# An antibody Fv against a SnoaL-like domain

The starting design is an antibody Fv modelled against the helices and loops of a SnoaL-like domain-containing protein from Actinomycetes.

Target sequence: MTDAVTDAPTQQTAEAEVTAVVVAMYRALGDRAAFDAHLHPEITIWESDADALLHGLTALDELRDVRRERGADGPAPTSVGPEEIRADVWGDVAVVRYLLRATFPAPTADERFRVTDVLRREQTWRIVHHHAEKLA

Starting design: VH: QVQLVQSGAEVKKPGSSVKVSCKASGYTFSDHFIHWVRQAPGQGLEWMGIIHPPESITYYNQRFKGRVTITADESTSTAYMELSSLRSEDTAVYYCARISFYQEAFAYWGQGTLVTVSS VL: DIVMTQTPLSLSVTPGQPASISCRSSQSLSYSSRIPLLHWYLQKPGQSPQLLIYKGSKRASGVPDRFSGSGSGTDFTLKISRVEAEDVGVYYCMQSLELSLTFGQGTKLEIK

Backbone model:
Amino acid sequence: MTDAVTDAPTQQTAEAEVTAVVVAMYRALGDRAAFDAHLHPEITIWESDADALLHGLTALDELRDVRRERGADGPAPTSVGPEEIRADVWGDVAVVRYLLRATFPAPTADERFRVTDVLRREQTWRIVHHHAEKLA
Amino acid sequence: QVQLVQSGAEVKKPGSSVKVSCKASGYTFSDHFIHWVRQAPGQGLEWMGIIHPPESITYYNQRFKGRVTITADESTSTAYMELSSLRSEDTAVYYCARISFYQEAFAYWGQGTLVTVSS
Amino acid sequence: DIVMTQTPLSLSVTPGQPASISCRSSQSLSYSSRIPLLHWYLQKPGQSPQLLIYKGSKRASGVPDRFSGSGSGTDFTLKISRVEAEDVGVYYCMQSLELSLTFGQGTKLEIK
């Protein structure tokens, strides 16, 4: 039986690929054009500081502008990144779960979030749904 | 304080390549993208591409596809831009730059590197 | 790509007089908010560009209050209320909404 190398990545390779997307996205925080390259234009979002489900980049922009204005006098984070990443891939759909940690210059305390991202592969992997819950 | 310090001016022949370096300091190198922008003599600014160190994730302006390669070395906090198959039209000052978090704009620029391509 | 168009391309201004530079984008520089991702830079002779105005109207640190930005959607203006000799250089608008990032053609300001 011929063992064909498929055009699709192996399960482990696909999991590494979606993990890298999430890591790279958070390294683009503050660089909105680079960040949004990883998002589907029709993304839906549950955020801990918004009451309603956000639809698309328009709603995300509104929330970002509110957040940026509230934080304009405060310190920028020194790092933001996912930890304890678990990815599962089923064909062109993935679910990635992680803890998100934002660190700040002293004396500002770290912020942590539980995050679930749903991704779909079209030309590239893009996030189609994001759910973040701030940890107490 | 954030600083971006670039390599010195270069003179190159058509058809060759040039590699410009940009050493970053004053922040955690791996936490931000580095952008490259060029400016031909007497002309405006043109965005070339970005890199995220250390994952080496890059995005390029399609005008340069196949000729520009942007890389980074996390151990030296240095980004590089290599432009191949040089033409006289590539004579320009090449800048590295970084977006600031709250301003979402290029608050930090390298000093620029003049690359002259002459036959 | 988002096309950024500046007018005028050149200005000659008597010291102490106002100056105004227009920037027009081929599409809105915000998705829905009134805070556009439109920025202004000054490149003084022989120097790297420096940030003057970010997000349409906000002055960068150390920028004198004679510089102001306004506009929304696709039409933006940089104003200098009283031009000084140190204001000589080329002014660029830039959008940071989408890759590729794009600049206007530049407006050269000179003192007459």

Numbering runs sequentially along each chain and follows no antibody scheme. The heavy chain covers the target around Arg27 to His38 and reaches the loop at Ala76 and Pro77. The light chain lies along the target helix from Leu57 to Asp65 and also meets Arg32 and Ala33.

All structures and changes in binding here come from computation, with nothing measured. Each variant makes one replacement in the template, the best design so far.

## Light-chain CDR3 and the heavy-chain loops

Light-chain Leu99 rests against target Ala33. Is Leu99Arg deleterious to binding?

Prediction: Yes, severely. The variant cannot be placed reliably, so its contacts are unknown. A charged side chain probably suits this small nonpolar surface poorly.

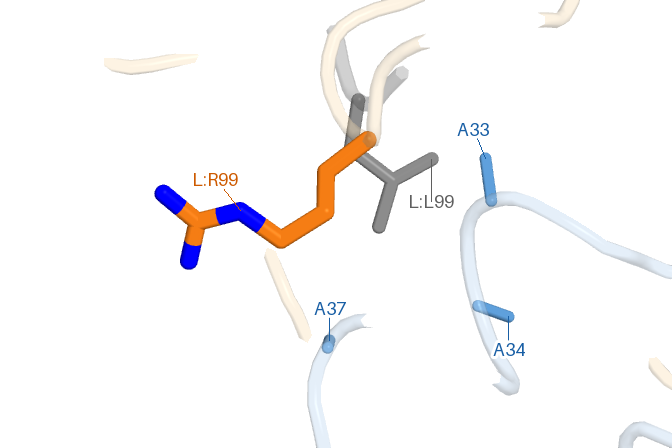
Light-chain Leu99Arg is overlaid on the template's pose, with the old side chain gray, the new one orange, and target Ala33, Ala34 and Ala37 blue. Dashes in these pictures mark polar contacts in a single prediction; the discussion ignores those that don't recur across predictions.

Heavy-chain His52 lies against target Arg27. Is the Fv a worse binder than the template after His52Lys?

Prediction: Yes, it binds worse. No dependable pose emerges, but repulsion between lysine and the target arginine is a plausible cause.

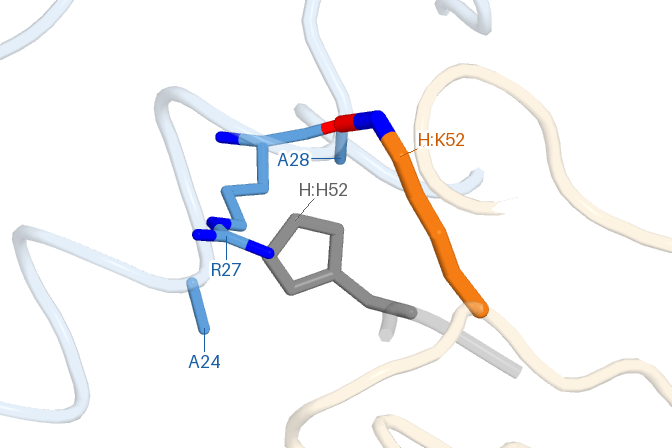
Heavy-chain His52Lys is shown with target Ala24, Arg27 and Ala28.

Heavy-chain Tyr102 contacts target Ala76. Is the Tyr102Gln variant stronger or weaker than the template?

Prediction: Neither, it is about on par. Glutamine only grazes Ala76, suggesting that the ring's packing adds little.

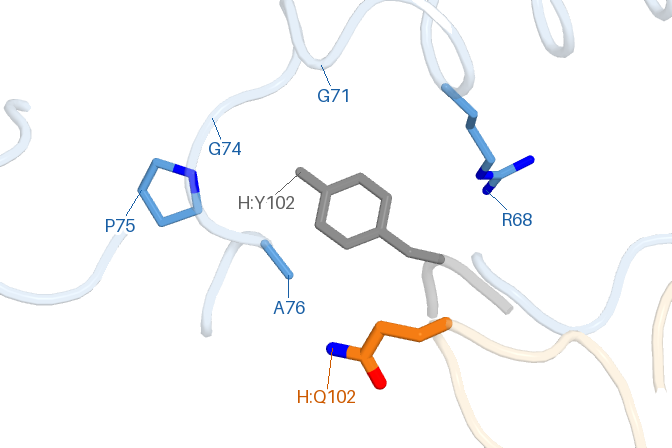
Heavy-chain Tyr102Gln is shown with target Gly74, Pro75 and Ala76.

Light-chain Ser96 scarcely reaches target Ala33. Does Ser96Ile harm binding?

Prediction: No, it is neutral. Isoleucine makes the same marginal contact. Elsewhere, heavy-chain CDR3 gains hydrogen bonds while light-chain CDR1 loses contacts, shifts that may offset each other.

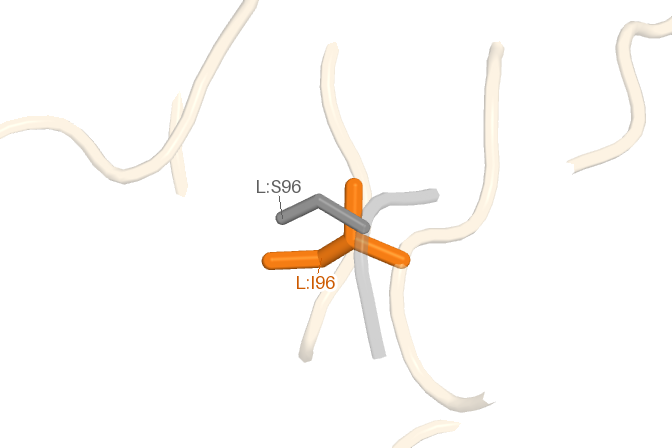
Light-chain Ser96Ile is shown with no target residue close enough to draw.

Heavy-chain Glu104 forms salt bridges with target Arg32 and Arg68. Does the Fv bind worse after Glu104Gln?

Prediction: Yes, it does, and the starting design remains the template. The variant's placement is uncertain. Glutamine keeps roughly the shape of glutamate without its charge, so lost attraction to the arginines is the likely cost.

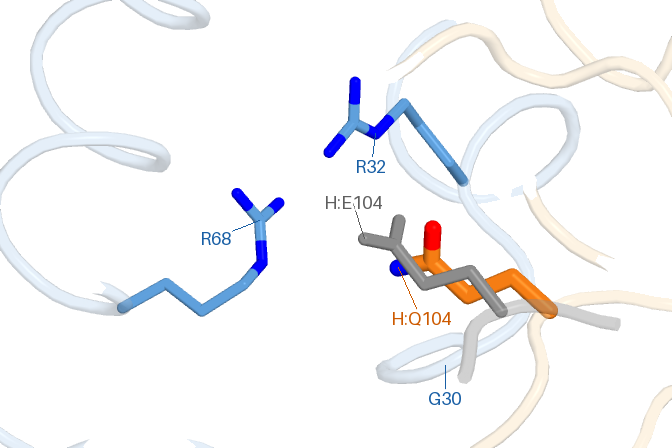
Heavy-chain Glu104Gln is shown with target Gly30, Arg32 and Arg68.

## Light-chain CDR1 along the helix

Light-chain Tyr31 sits against target Leu57, Thr58 and Asp61, and its backbone hydrogen-bonds to Asp61. Is the Tyr31Arg variant a stronger or weaker binder?

Prediction: Stronger, and it becomes the template. Arginine keeps the packing and forms salt bridges with target Asp36 and Asp61, which presumably outweigh repulsion from nearby target Arg64. Heavy-chain Ser30 and His32 also gain contacts around target Arg27 and Leu29.

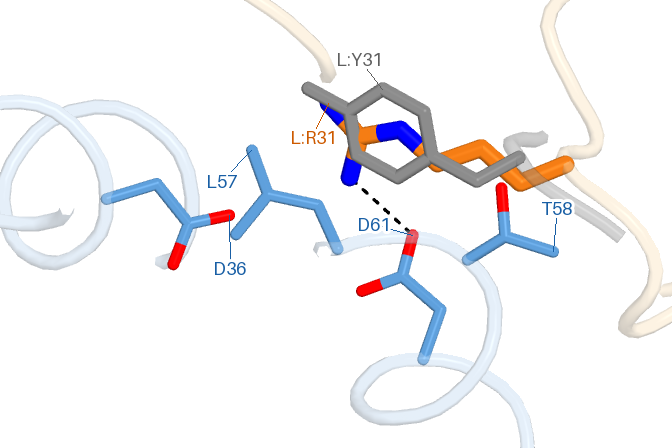
Light-chain Tyr31Arg is shown with target Asp36, Leu57, Thr58 and Asp61.

## The heavy chain around target Arg27 to Gly30

Heavy-chain Phe101 nestles against target Leu29, Gly30, Ala76 and Pro77. Is Phe101Leu deleterious?

Prediction: Yes, so phenylalanine stays. Leucine holds only Gly30, and the contacts just gained by heavy-chain Ser30 and His32 disappear. The broad ring seems to span two target loops in a way leucine cannot.

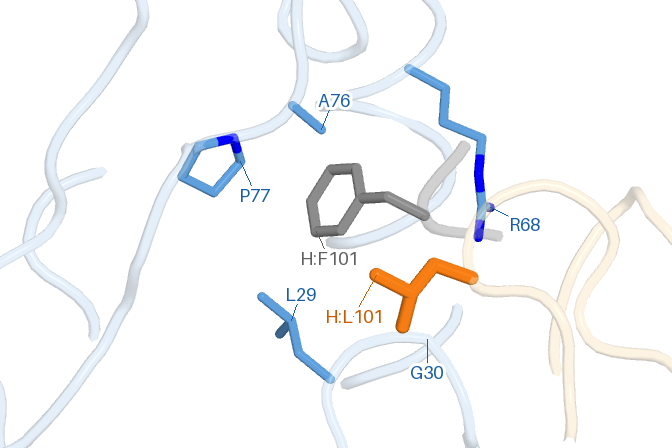
Heavy-chain Phe101Leu is shown with target Leu29, Gly30, Ala76 and Pro77.

Heavy-chain Pro54 leans on target Arg27. Is the Fv a worse binder after Pro54Trp?

Prediction: No, it binds about the same, and the template is unchanged. Tryptophan touches both Arg27 and target Val23, but heavy-chain His52 loses Val23, so the extra bulk may simply trade one contact for another.

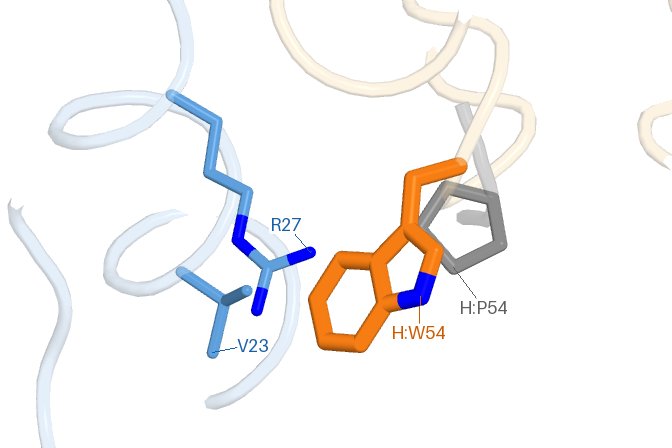
Heavy-chain Pro54Trp is shown with target Val23 and Arg27.

Heavy-chain Phe33 contacts target Arg27, Ala28 and Ala34. Is the Phe33Pro variant stronger or weaker than the template?

Prediction: Far stronger, and the replacement is carried forward. Proline touches only Ala28. Heavy-chain His32 and His52 lose contacts, while heavy-chain Glu55 gains packing with target Val23 and a salt bridge to Arg27. A compact, rigid residue may let the loops settle better, though the contacts alone do not explain so large a gain.

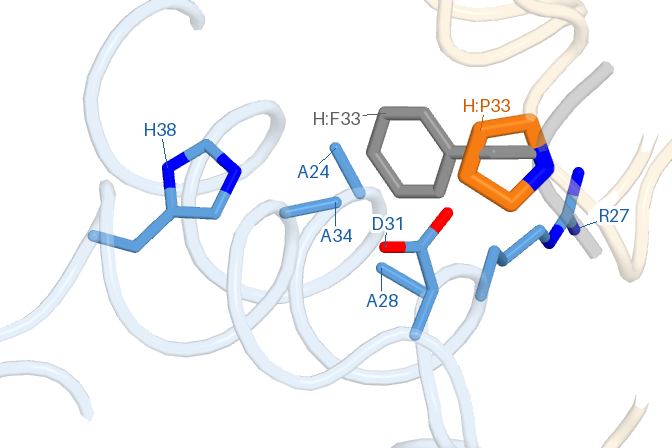
Heavy-chain Phe33Pro is shown with target Arg27, Ala28 and Ala34.

## The CDR3 loops and heavy-chain CDR2

In this template, heavy-chain Tyr102 lies on target Ala76 and hydrogen-bonds to the target backbone at Gly71 and Ala76. Does Tyr102Ser harm binding?

Prediction: No, it is neutral, and tyrosine is retained. Serine makes no lasting target contact. Together with the glutamine variant, this suggests that the tyrosine's contacts are dispensable.

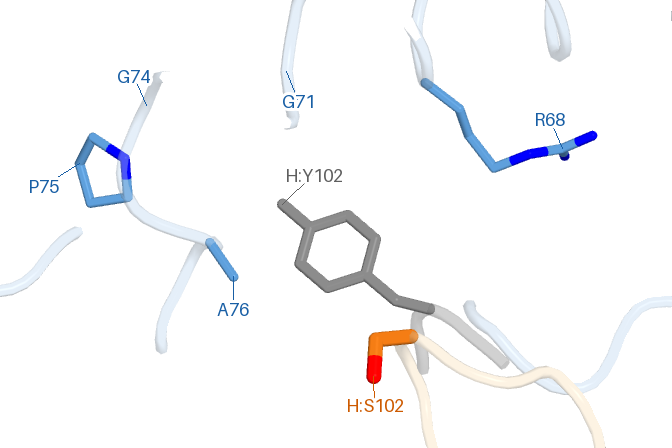
Heavy-chain Tyr102Ser is shown with target Gly71, Gly74 and Ala76.

Light-chain Ser96 now brushes target Arg32 and Ala33. Does the Fv bind worse after Ser96Gly?

Prediction: No, it binds about the same, and serine stays. Glycine brushes the same residues. With isoleucine also neutral, this position appears too loosely engaged for size to matter much.

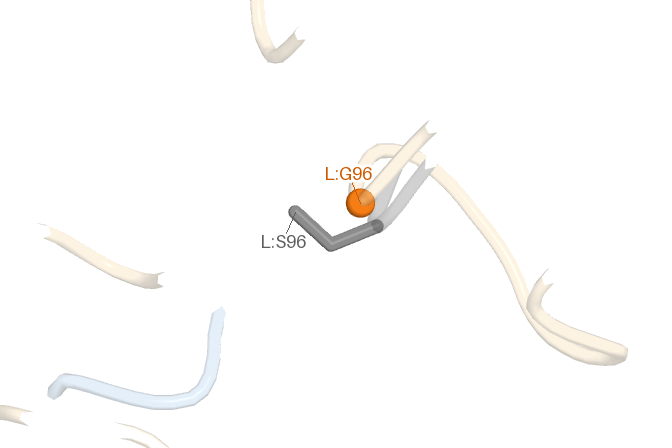
Light-chain Ser96Gly is shown with no target residue near enough to include.

Heavy-chain Pro54 now makes only glancing contact with target Arg27. Is the Pro54Val variant a stronger or weaker binder?

Prediction: Stronger, and it becomes the template. Valine hardly touches Arg27 either, but its neighbours shift. Heavy-chain His52 hydrogen-bonds to the backbone of target Ala24, and heavy-chain Glu55 meets that alanine as heavy-chain Ile57 leaves it. The benefit is probably indirect, through loop shape. Removing proline seems insufficient in itself, since tryptophan is neutral, albeit in an earlier template.

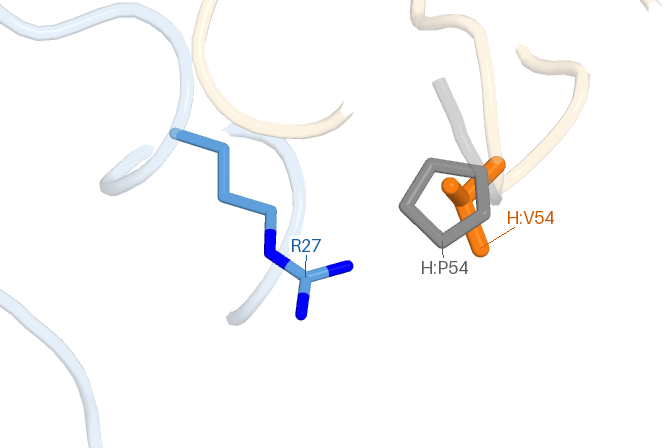
Heavy-chain Pro54Val is shown with target Arg27.

## The light chain at target Arg32 and Ala33

Light-chain Leu99 still rests on target Ala33. Is Leu99Asp deleterious?

Prediction: Yes, strongly, so leucine is kept. Aspartate only skims target Ala33 and Ala37, and new contacts from heavy-chain Tyr59 do not compensate. Both charges fare badly here, pointing to a need for nonpolar packing.

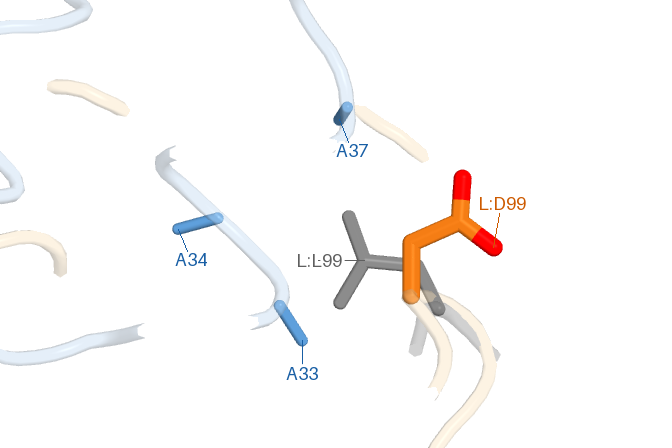
Light-chain Leu99Asp is shown with target Ala33, Ala34 and Ala37.

Light-chain Leu37 lies against target Arg32. Is the Fv a worse binder after Leu37Ile?

Prediction: No, it binds about the same, and the template stands. Isoleucine keeps the Arg32 contact, probably because it offers a similar nonpolar surface.

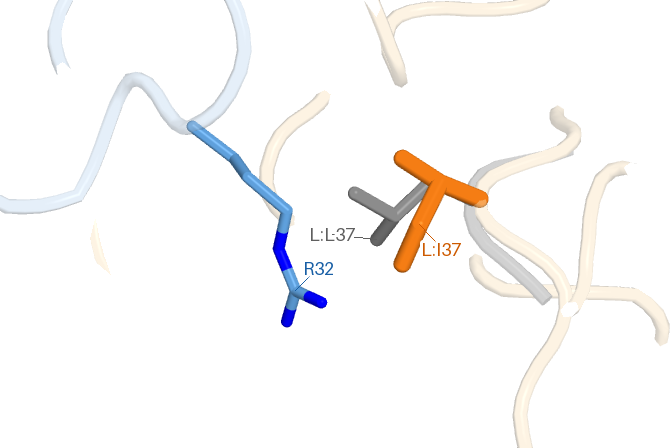
Light-chain Leu37Ile is shown with target Arg32.

## The whole interface

The best design combines light-chain Tyr31Arg with heavy-chain Phe33Pro/Pro54Val. It is predicted to bind far better than the start, and its interface is modelled with confidence.

Final design: VH: QVQLVQSGAEVKKPGSSVKVSCKASGYTFSDHPIHWVRQAPGQGLEWMGIIHPVESITYYNQRFKGRVTITADESTSTAYMELSSLRSEDTAVYYCARISFYQEAFAYWGQGTLVTVSS VL: DIVMTQTPLSLSVTPGQPASISCRSSQSLSRSSRIPLLHWYLQKPGQSPQLLIYKGSKRASGVPDRFSGSGSGTDFTLKISRVEAEDVGVYYCMQSLELSLTFGQGTKLEIK

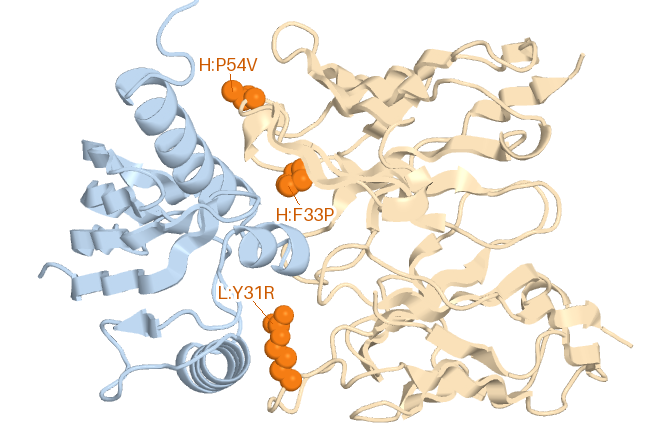
The final complex shows the target in pale blue, the binder in pale orange, and the side chains that differ from the start as orange spheres.

Against this target, the predictions favor locally matched charges: an acid at heavy-chain 104 for target Arg32 and Arg68, and arginine at light-chain 31 for target Asp36 and Asp61. They also favor an aromatic ring at heavy-chain 101 between the target loops, and nonpolar leucine at light-chain 99 against target Ala33. Near target Arg27 and Ala28, they prefer compact proline at heavy-chain 33 and valine at heavy-chain 54, despite sparse direct contact.

Heavy-chain 102 and light-chain 37 and 96 tolerate the replacements tried. The predictions argue against either charge at light-chain 99, lysine at heavy-chain 52, trading the heavy-chain 101 ring for leucine, and neutralizing heavy-chain 104.